Mutations at the interface between a nanobody and a Halobacillus WYL domain-containing protein

The target, a WYL domain-containing protein from Halobacillus (possibly one domain of it), has the sequence: MDGLFARSLDKNEKLVVIYMDSRGEVSQRSIRVMDIRGEDILVHCFAREKVRTLKKDRILSVFPASAVKRRRSAAME

The starting binder, a 124-residue nanobody, has the sequence: QVQLQESGGGLVQAGGSLRLSCAASGRTSGVTVMGWFRQAPGKEREFVAAINIKRGNTYDADSVKGRFAISRDNAKNTVYLQMNSLKPEDTAVYYCAAIPLVEGYPGEDPLAYWGQGTQVTVSS

Computed backbone of the complex, before any changes:
Amino acid sequence: MDGLFARSLDKNEKLVVIYMDSRGEVSQRSIRVMDIRGEDILVHCFAREKVRTLKKDRILSVFPASAVKRRRSAAME
Amino acid sequence: QVQLQESGGGLVQAGGSLRLSCAASGRTSGVTVMGWFRQAPGKEREFVAAINIKRGNTYDADSVKGRFAISRDNAKNTVYLQMNSLKPEDTAVYYCAAIPLVEGYPGEDPLAYWGQGTQVTVSS
């Protein structure tokens, strides 16, 4: 997981994360990592064009965006 | 703690270009990301572009990709937004932001230092 965040920061690669917010709600987010400081990551969130701070320990899954498109999943959440 | 001075806004015809500047002063050593956001009347403030000023990586919103370019001059503590191929839809107040990443911050909305905003108006 940390290797993908570091690579996104270094090479500007887009990721897809499954994230549980503080209310316990799960969402799928397309992101690019802008900075990493400990357990916090600053990201660009593409769906609503927002900049967010995400907690690494609230990220349930992470994938390269290319791997998601290759699987051709129509219901990625 | 961080002061941001924006410049370069104004009135421009569609298809034209503008370059915005944002100079940072004060306690800038903790700032790693600077960027531009914009707000049109009746809309939420939206992300436009950002740069990691230590690493040089740039980030842009899909709506401006290929038309806007963010850059930095670290000797001057300044970032620039080069805006080309401007459209009436780009009309907004543009805000510079300096975004420190604070470890342990509980919210998803990052703390940011903001400039006062500069108006960009694109006429058809």

The site lies mainly on the target's strands. It combines the nonpolar M34, L42 and V51 with charged residues such as R29, D35, D40 and R52, and extends to L9 and D10 on a helix. The binder meets it with all three CDR loops and part of its framework. Numbering is sequential along each chain, without an antibody scheme. All structures and outcomes here are computed predictions, not experimental measurements. Each step mutates the parent, the best design so far, and mutations always refer to the binder.

In the first step, swapping in T32K+G107L is predicted to leave a far weaker binder. In the parent, T32 in CDR1 hydrogen-bonds to target D35, while G107 in CDR3 only grazes target T53. The variant has no reliable pose. Lysine might seem a good partner for an aspartate, but it is long, and target R37 is nearby. Either enlarged side chain could be responsible.

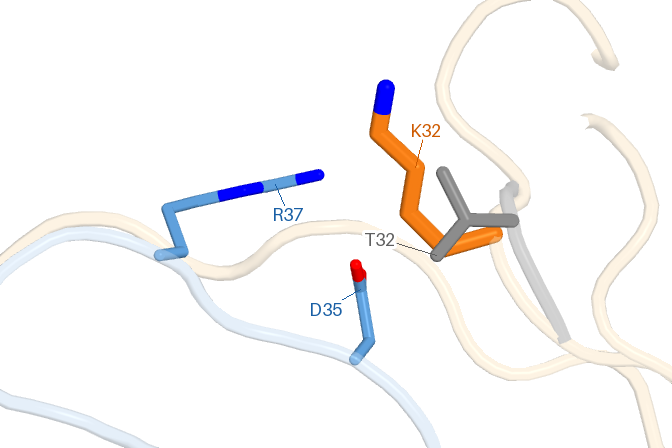
T32K overlaid on the parent's pose near target D35 and R37, with the old side chain gray, the new one orange and target residues blue. Throughout, dashed lines are the polar contacts of just the one model drawn; the text counts only contacts that most of the models share.

The T32E+T58V change greatly decreases predicted affinity, and again no dependable complex emerges. Glutamate would put a negative charge where T32 bonds to the acidic target D35. T58, in CDR2, bonds to target N12 through its backbone, which valine could also do. Chemistry points to position 32, although this step alone cannot separate the two.

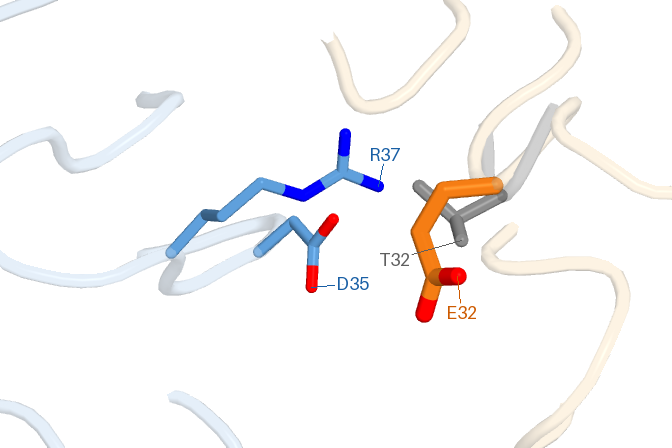
T32E overlaid on the parent's pose, with target D35 and R37.

With N57G applied, binding is presumably much reduced. N57 in CDR2 hydrogen-bonds to the backbone of target L9, at the helical part of the site. Glycine has no side chain to offer and makes the loop more flexible. Either effect could explain why the variant finds no convincing pose.

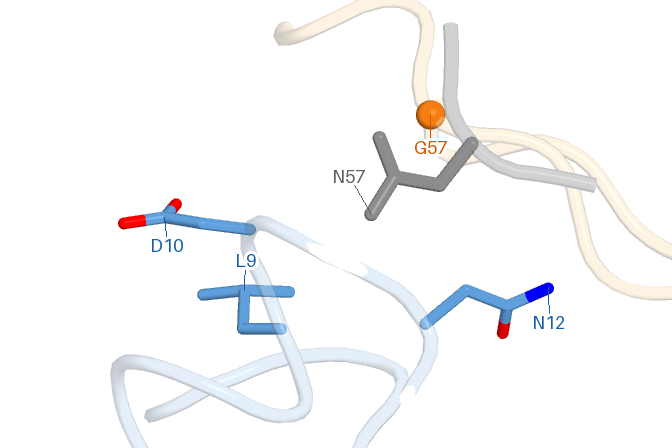
N57G beside target L9, D10 and N12.

Introducing G104D+P110R gives a much weaker binder in the model, with no settled pose. Both positions are in CDR3, where the backbone of G104 bonds to target D40 and P110 rests on target L42 and V51. Aspartate would bring like charges together, and arginine would put a long, charged group on a nonpolar patch close to target R52. Either could be enough.

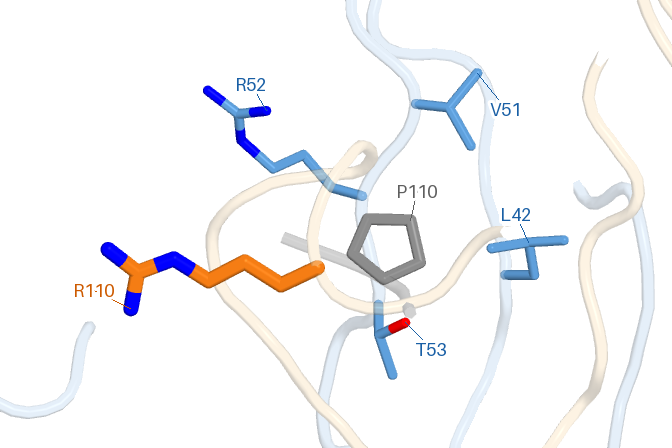
P110R overlaid on the parent's pose, with target L42, V51, R52 and T53.

The D109L mutation sharply lowers computed affinity. D109 in CDR3 forms a salt bridge with target R52. Leucine branches at the same point but has no charge, and the variant cannot be placed on the target with confidence. Since nothing else changes, the carboxylate appears important for holding this loop in place.

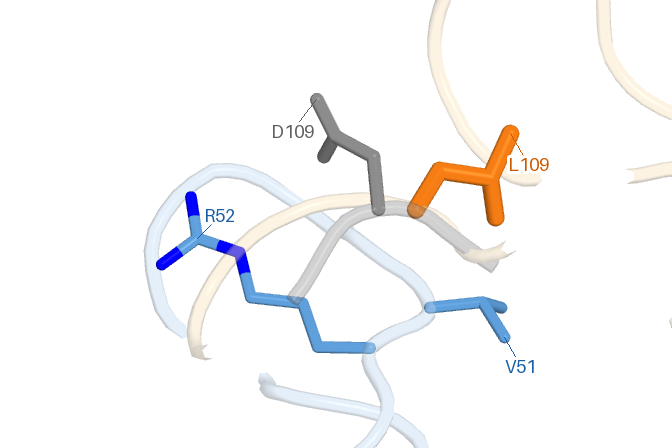
D109L beside target V51 and R52.

With T58V alone, predicted binding is maintained, and the parent stays. Valine keeps the backbone hydrogen bond to target N12 and closely matches threonine in shape, so the hydroxyl seems dispensable. This makes T32E the likely cause of the earlier loss with T32E+T58V.

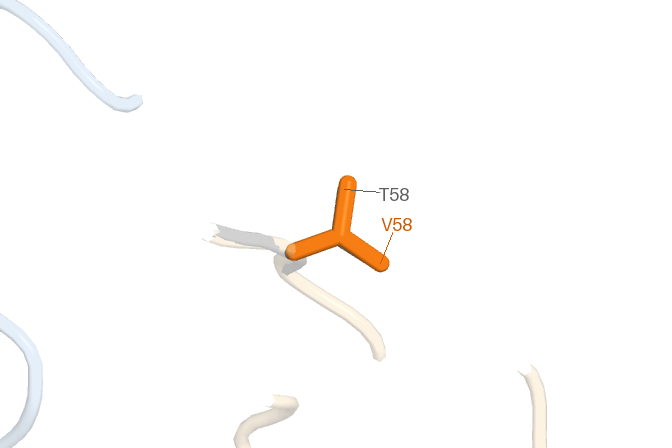
T58V, with no target residue close enough to be drawn.

Swapping in Y59D is expected to leave a far weaker binder. Y59 in CDR2 lies against target N12, R32, V33 and M34 and hydrogen-bonds to the backbone of target V33. Aspartate is probably too short to reach that backbone or cover the same surface. Any attraction to target R32 does not appear to compensate, and no reliable pose remains.

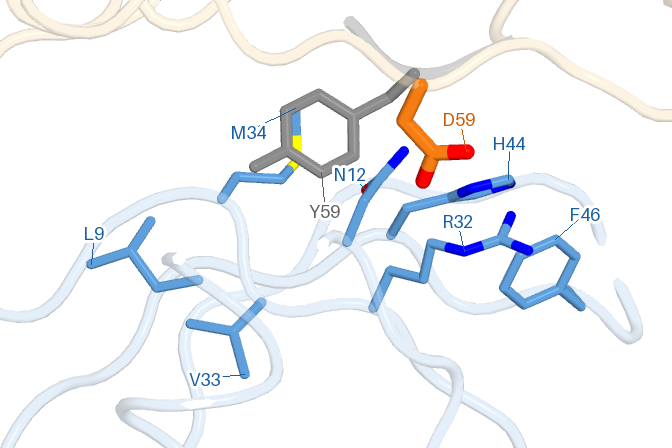
Y59D overlaid on the parent's pose, with target L9, N12, R32, V33, M34, H44 and F46.

The G107S change does not appreciably alter predicted affinity and is not carried forward. Serine, like glycine, only brushes target T53, and elsewhere binder Y59 loses its packing on target N12. There seems to be room for a small side chain at 107, but little for it to engage.

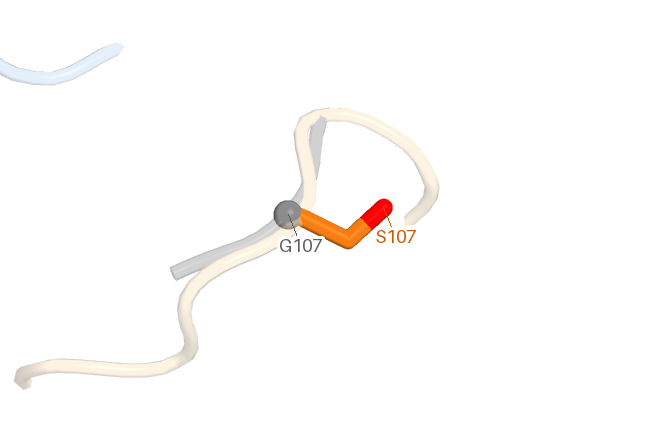
G107S, with no target residue within drawing range.

With T58V+I99Q applied, modelled binding falls steeply, and the pose becomes uncertain. T58V is tolerated alone, so the loss most likely comes from I99Q. I99 in CDR3 packs against target L42, and glutamine would press a polar amide onto that leucine, a poor substitute for hydrocarbon contact.

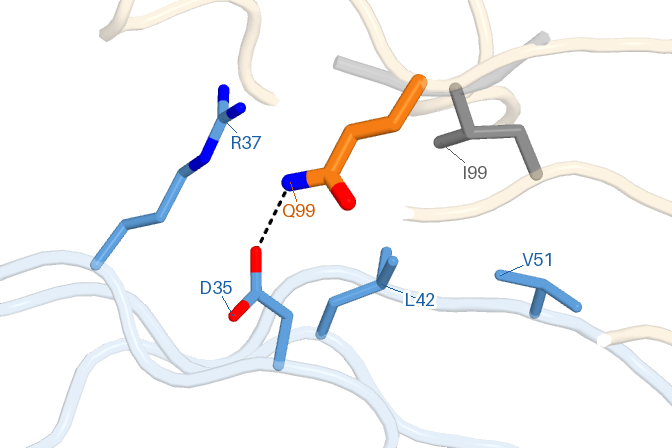
I99Q with target D35, R37, L42 and V51.

The pair N52K+L101Y is predicted to make a much weaker binder. N52 in CDR2 bonds to the backbone of target M34. L101 in CDR3 fits against target D35, I36, R37, D40 and L42, while its backbone bonds to target R37. Lysine could overshoot the first contact and tyrosine could crowd the second, but with no trustworthy pose, neither can be singled out.

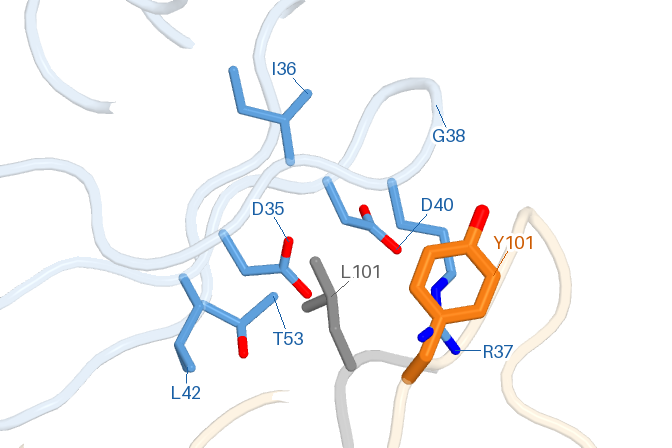
L101Y overlaid on the parent's pose, with target D35, I36, R37, G38, D40, L42 and T53.

The L111P change increases predicted affinity, and the variant becomes the parent. Neither residue at this CDR3 position makes steady contact with the target, and the only difference elsewhere is that binder Y59 stops packing on target N12. The contacts therefore do not explain the gain. A second proline after P110 may stiffen the loop in a shape suited to binding.

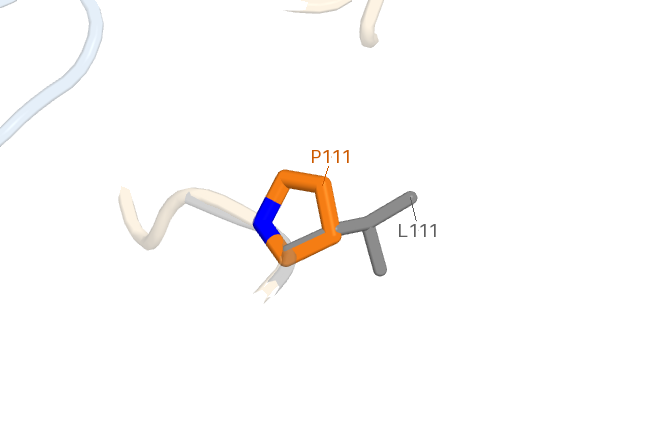
L111P, with no target residue near enough to show.

With G107N+D109N applied, binding is presumably far weaker, and no credible pose is found. Position 107 has only marginal contact with target T53, whereas D109 pairs with target R52. Asparagine keeps the shape of aspartate but loses its charge. Together with D109L, this suggests that the charge matters, although G107N may contribute.

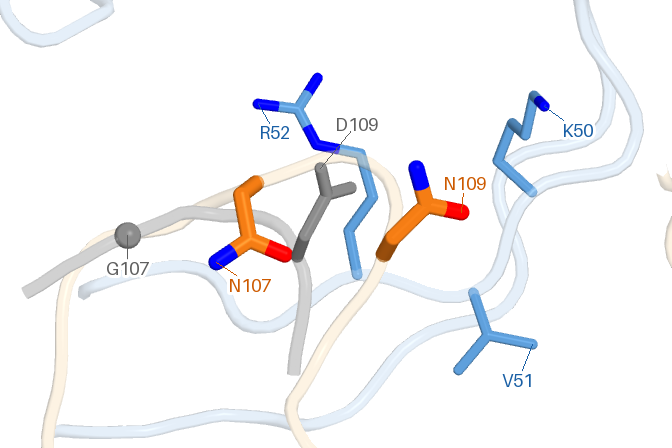
D109N and G107N with target K50, V51 and R52.

Swapping in T32S leaves a stronger predicted binder, which becomes the parent. Serine keeps the hydrogen bond to target D35 and also packs against it. Elsewhere, binder D62 gains contact with target F46, and binder I99 with target V51. Removing threonine's methyl group may let the binder settle closer, a reading consistent with the losses in the variants carrying lysine or glutamate here.

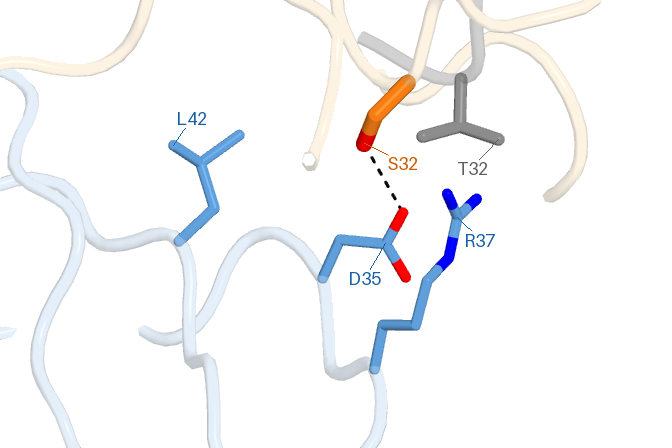
T32S beside target D35, R37 and L42.

The T58F mutation greatly decreases computed affinity. The backbone bond to target N12 survives, and binder D62 loses its packing on target F46, a modest change for so large a drop. Since valine is tolerated, the ring's bulk or the loss of a beta-branched residue may disturb the binder's own structure around CDR2.

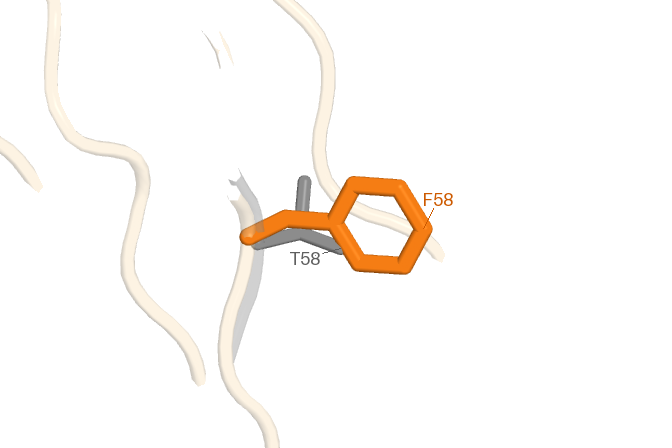
T58F, with no target residue close enough to appear.

With Y59D+E103D applied, predicted binding is greatly reduced and the pose is again undetermined. The tyrosine that covers target R32, V33 and M34 is removed, and E103 in CDR3, which lies against target R37, is shortened. Y59D alone already causes a large loss, so little can be learned about E103D.

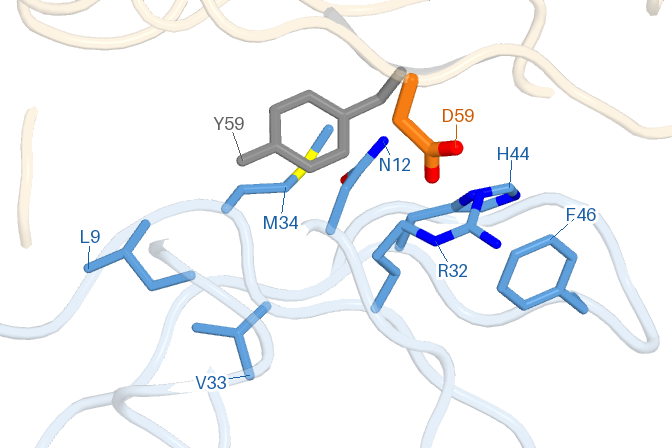
Y59D overlaid on the parent's pose, among target L9, N12, R32, V33, M34, H44 and F46.

Introducing P100I+G107S yields a stronger binder in the model, and both mutations pass into the parent. CDR3 position 100 has no steady target contact before or after, and S107 still only skims target T53. Binder L101 gains packing on target D40 relative to the parent, while binder S32 loses its packing on target D35. G107S alone was neutral in an earlier parent, which points to P100I, perhaps because replacing proline lets the neighbouring L101 adjust.

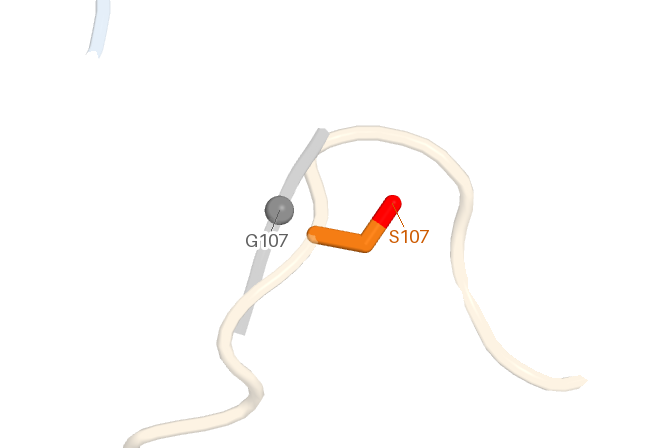
G107S from the P100I+G107S variant, with no target residue close enough to be drawn.

The Y105E change decreases predicted affinity, though less severely than the earlier losses. Y105 in CDR3 makes a backbone hydrogen bond to target K55. Glutamate instead forms a salt bridge with target R58, and binder Y59 regains contact with target N12. An exposed salt bridge is often worth little, and this one may not repay the loss of the backbone bond and the ring.

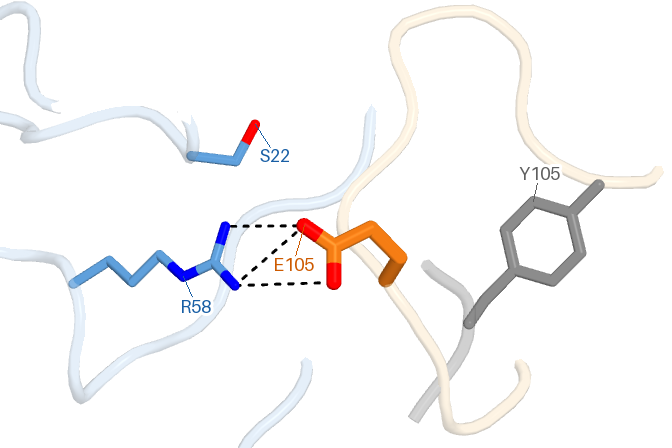
Y105E with target S22 and R58.

With V102A+S107G applied, binding is presumably maintained, and the parent is retained. CDR3 position 102 stays in faint contact with target D40, as does 107 with target T53, so neither side chain seems to contribute much. That serine can revert without evident cost supports P100I as the source of the earlier gain.

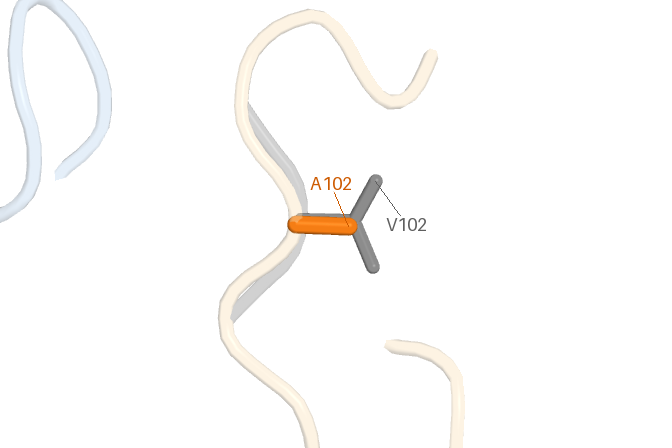
V102A, with no target residue within drawing range.

Swapping in E108Q is expected to leave an equally good binder, so the parent stands. E108 in CDR3 forms a salt bridge with target R29 but also sits near the like-charged target D21. Glutamine hydrogen-bonds to target R29 and keeps the backbone-to-backbone bond with target T53. The weaker attraction and the relief of repulsion may roughly cancel.

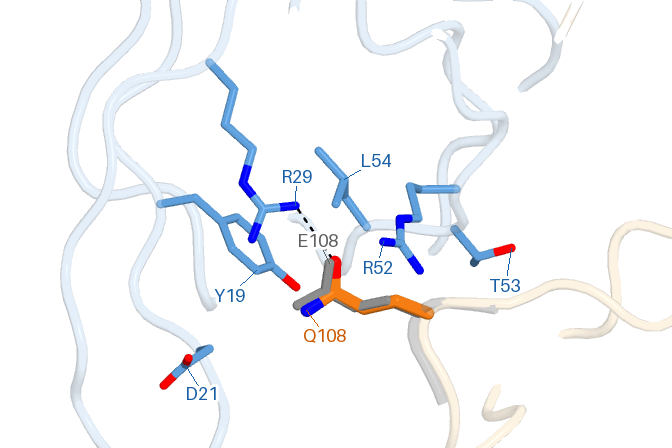
E108Q with target Y19, D21, R29, R52, T53 and L54.

The best design overall carries T32S+P100I+G107S+L111P. It is predicted to bind far better than the starting nanobody, through a confidently modelled interface, and its sequence is: QVQLQESGGGLVQAGGSLRLSCAASGRTSGVSVMGWFRQAPGKEREFVAAINIKRGNTYDADSVKGRFAISRDNAKNTVYLQMNSLKPEDTAVYYCAAIILVEGYPSEDPPAYWGQGTQVTVSS

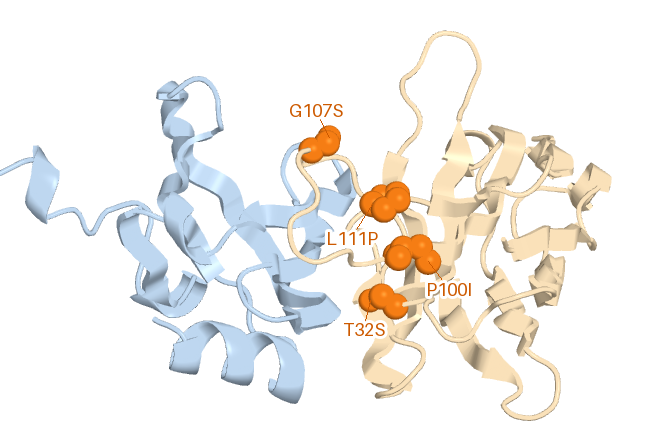
The final complex, with the target pale blue, the binder pale orange and the side chains that differ from the start as orange spheres.

The predictions favor a binder that covers target M34, L42 and V51 with nonpolar side chains. Binder V33, F37, F47, I99, L101 and P110 provide this cover, although only position 99 has evidence that can be attributed to it alone. Around this patch, the favored residues are a tyrosine at binder 59 against target R32 to M34, an asparagine at 57 for the backbone of target L9, an aspartate at 109 for target R52, and a small hydroxyl at 32, preferably serine, for target D35. Binder 108 can meet target R29 with either glutamate or glutamine, and small residues suffice at 102 and 107. Proline at 111 and probably isoleucine at 100 help without steady target contact, perhaps by shaping CDR3.

The predictions disfavor long, charged residues at binder 32, phenylalanine at 58, a polar residue at 99, stripping down the side chains at 57 or 59, and removing the charge at 109. They also argue against replacing Y105 with glutamate for the sake of a new salt bridge. Overall, they favor keeping the existing packing and hydrogen bonds while making small adjustments beside them.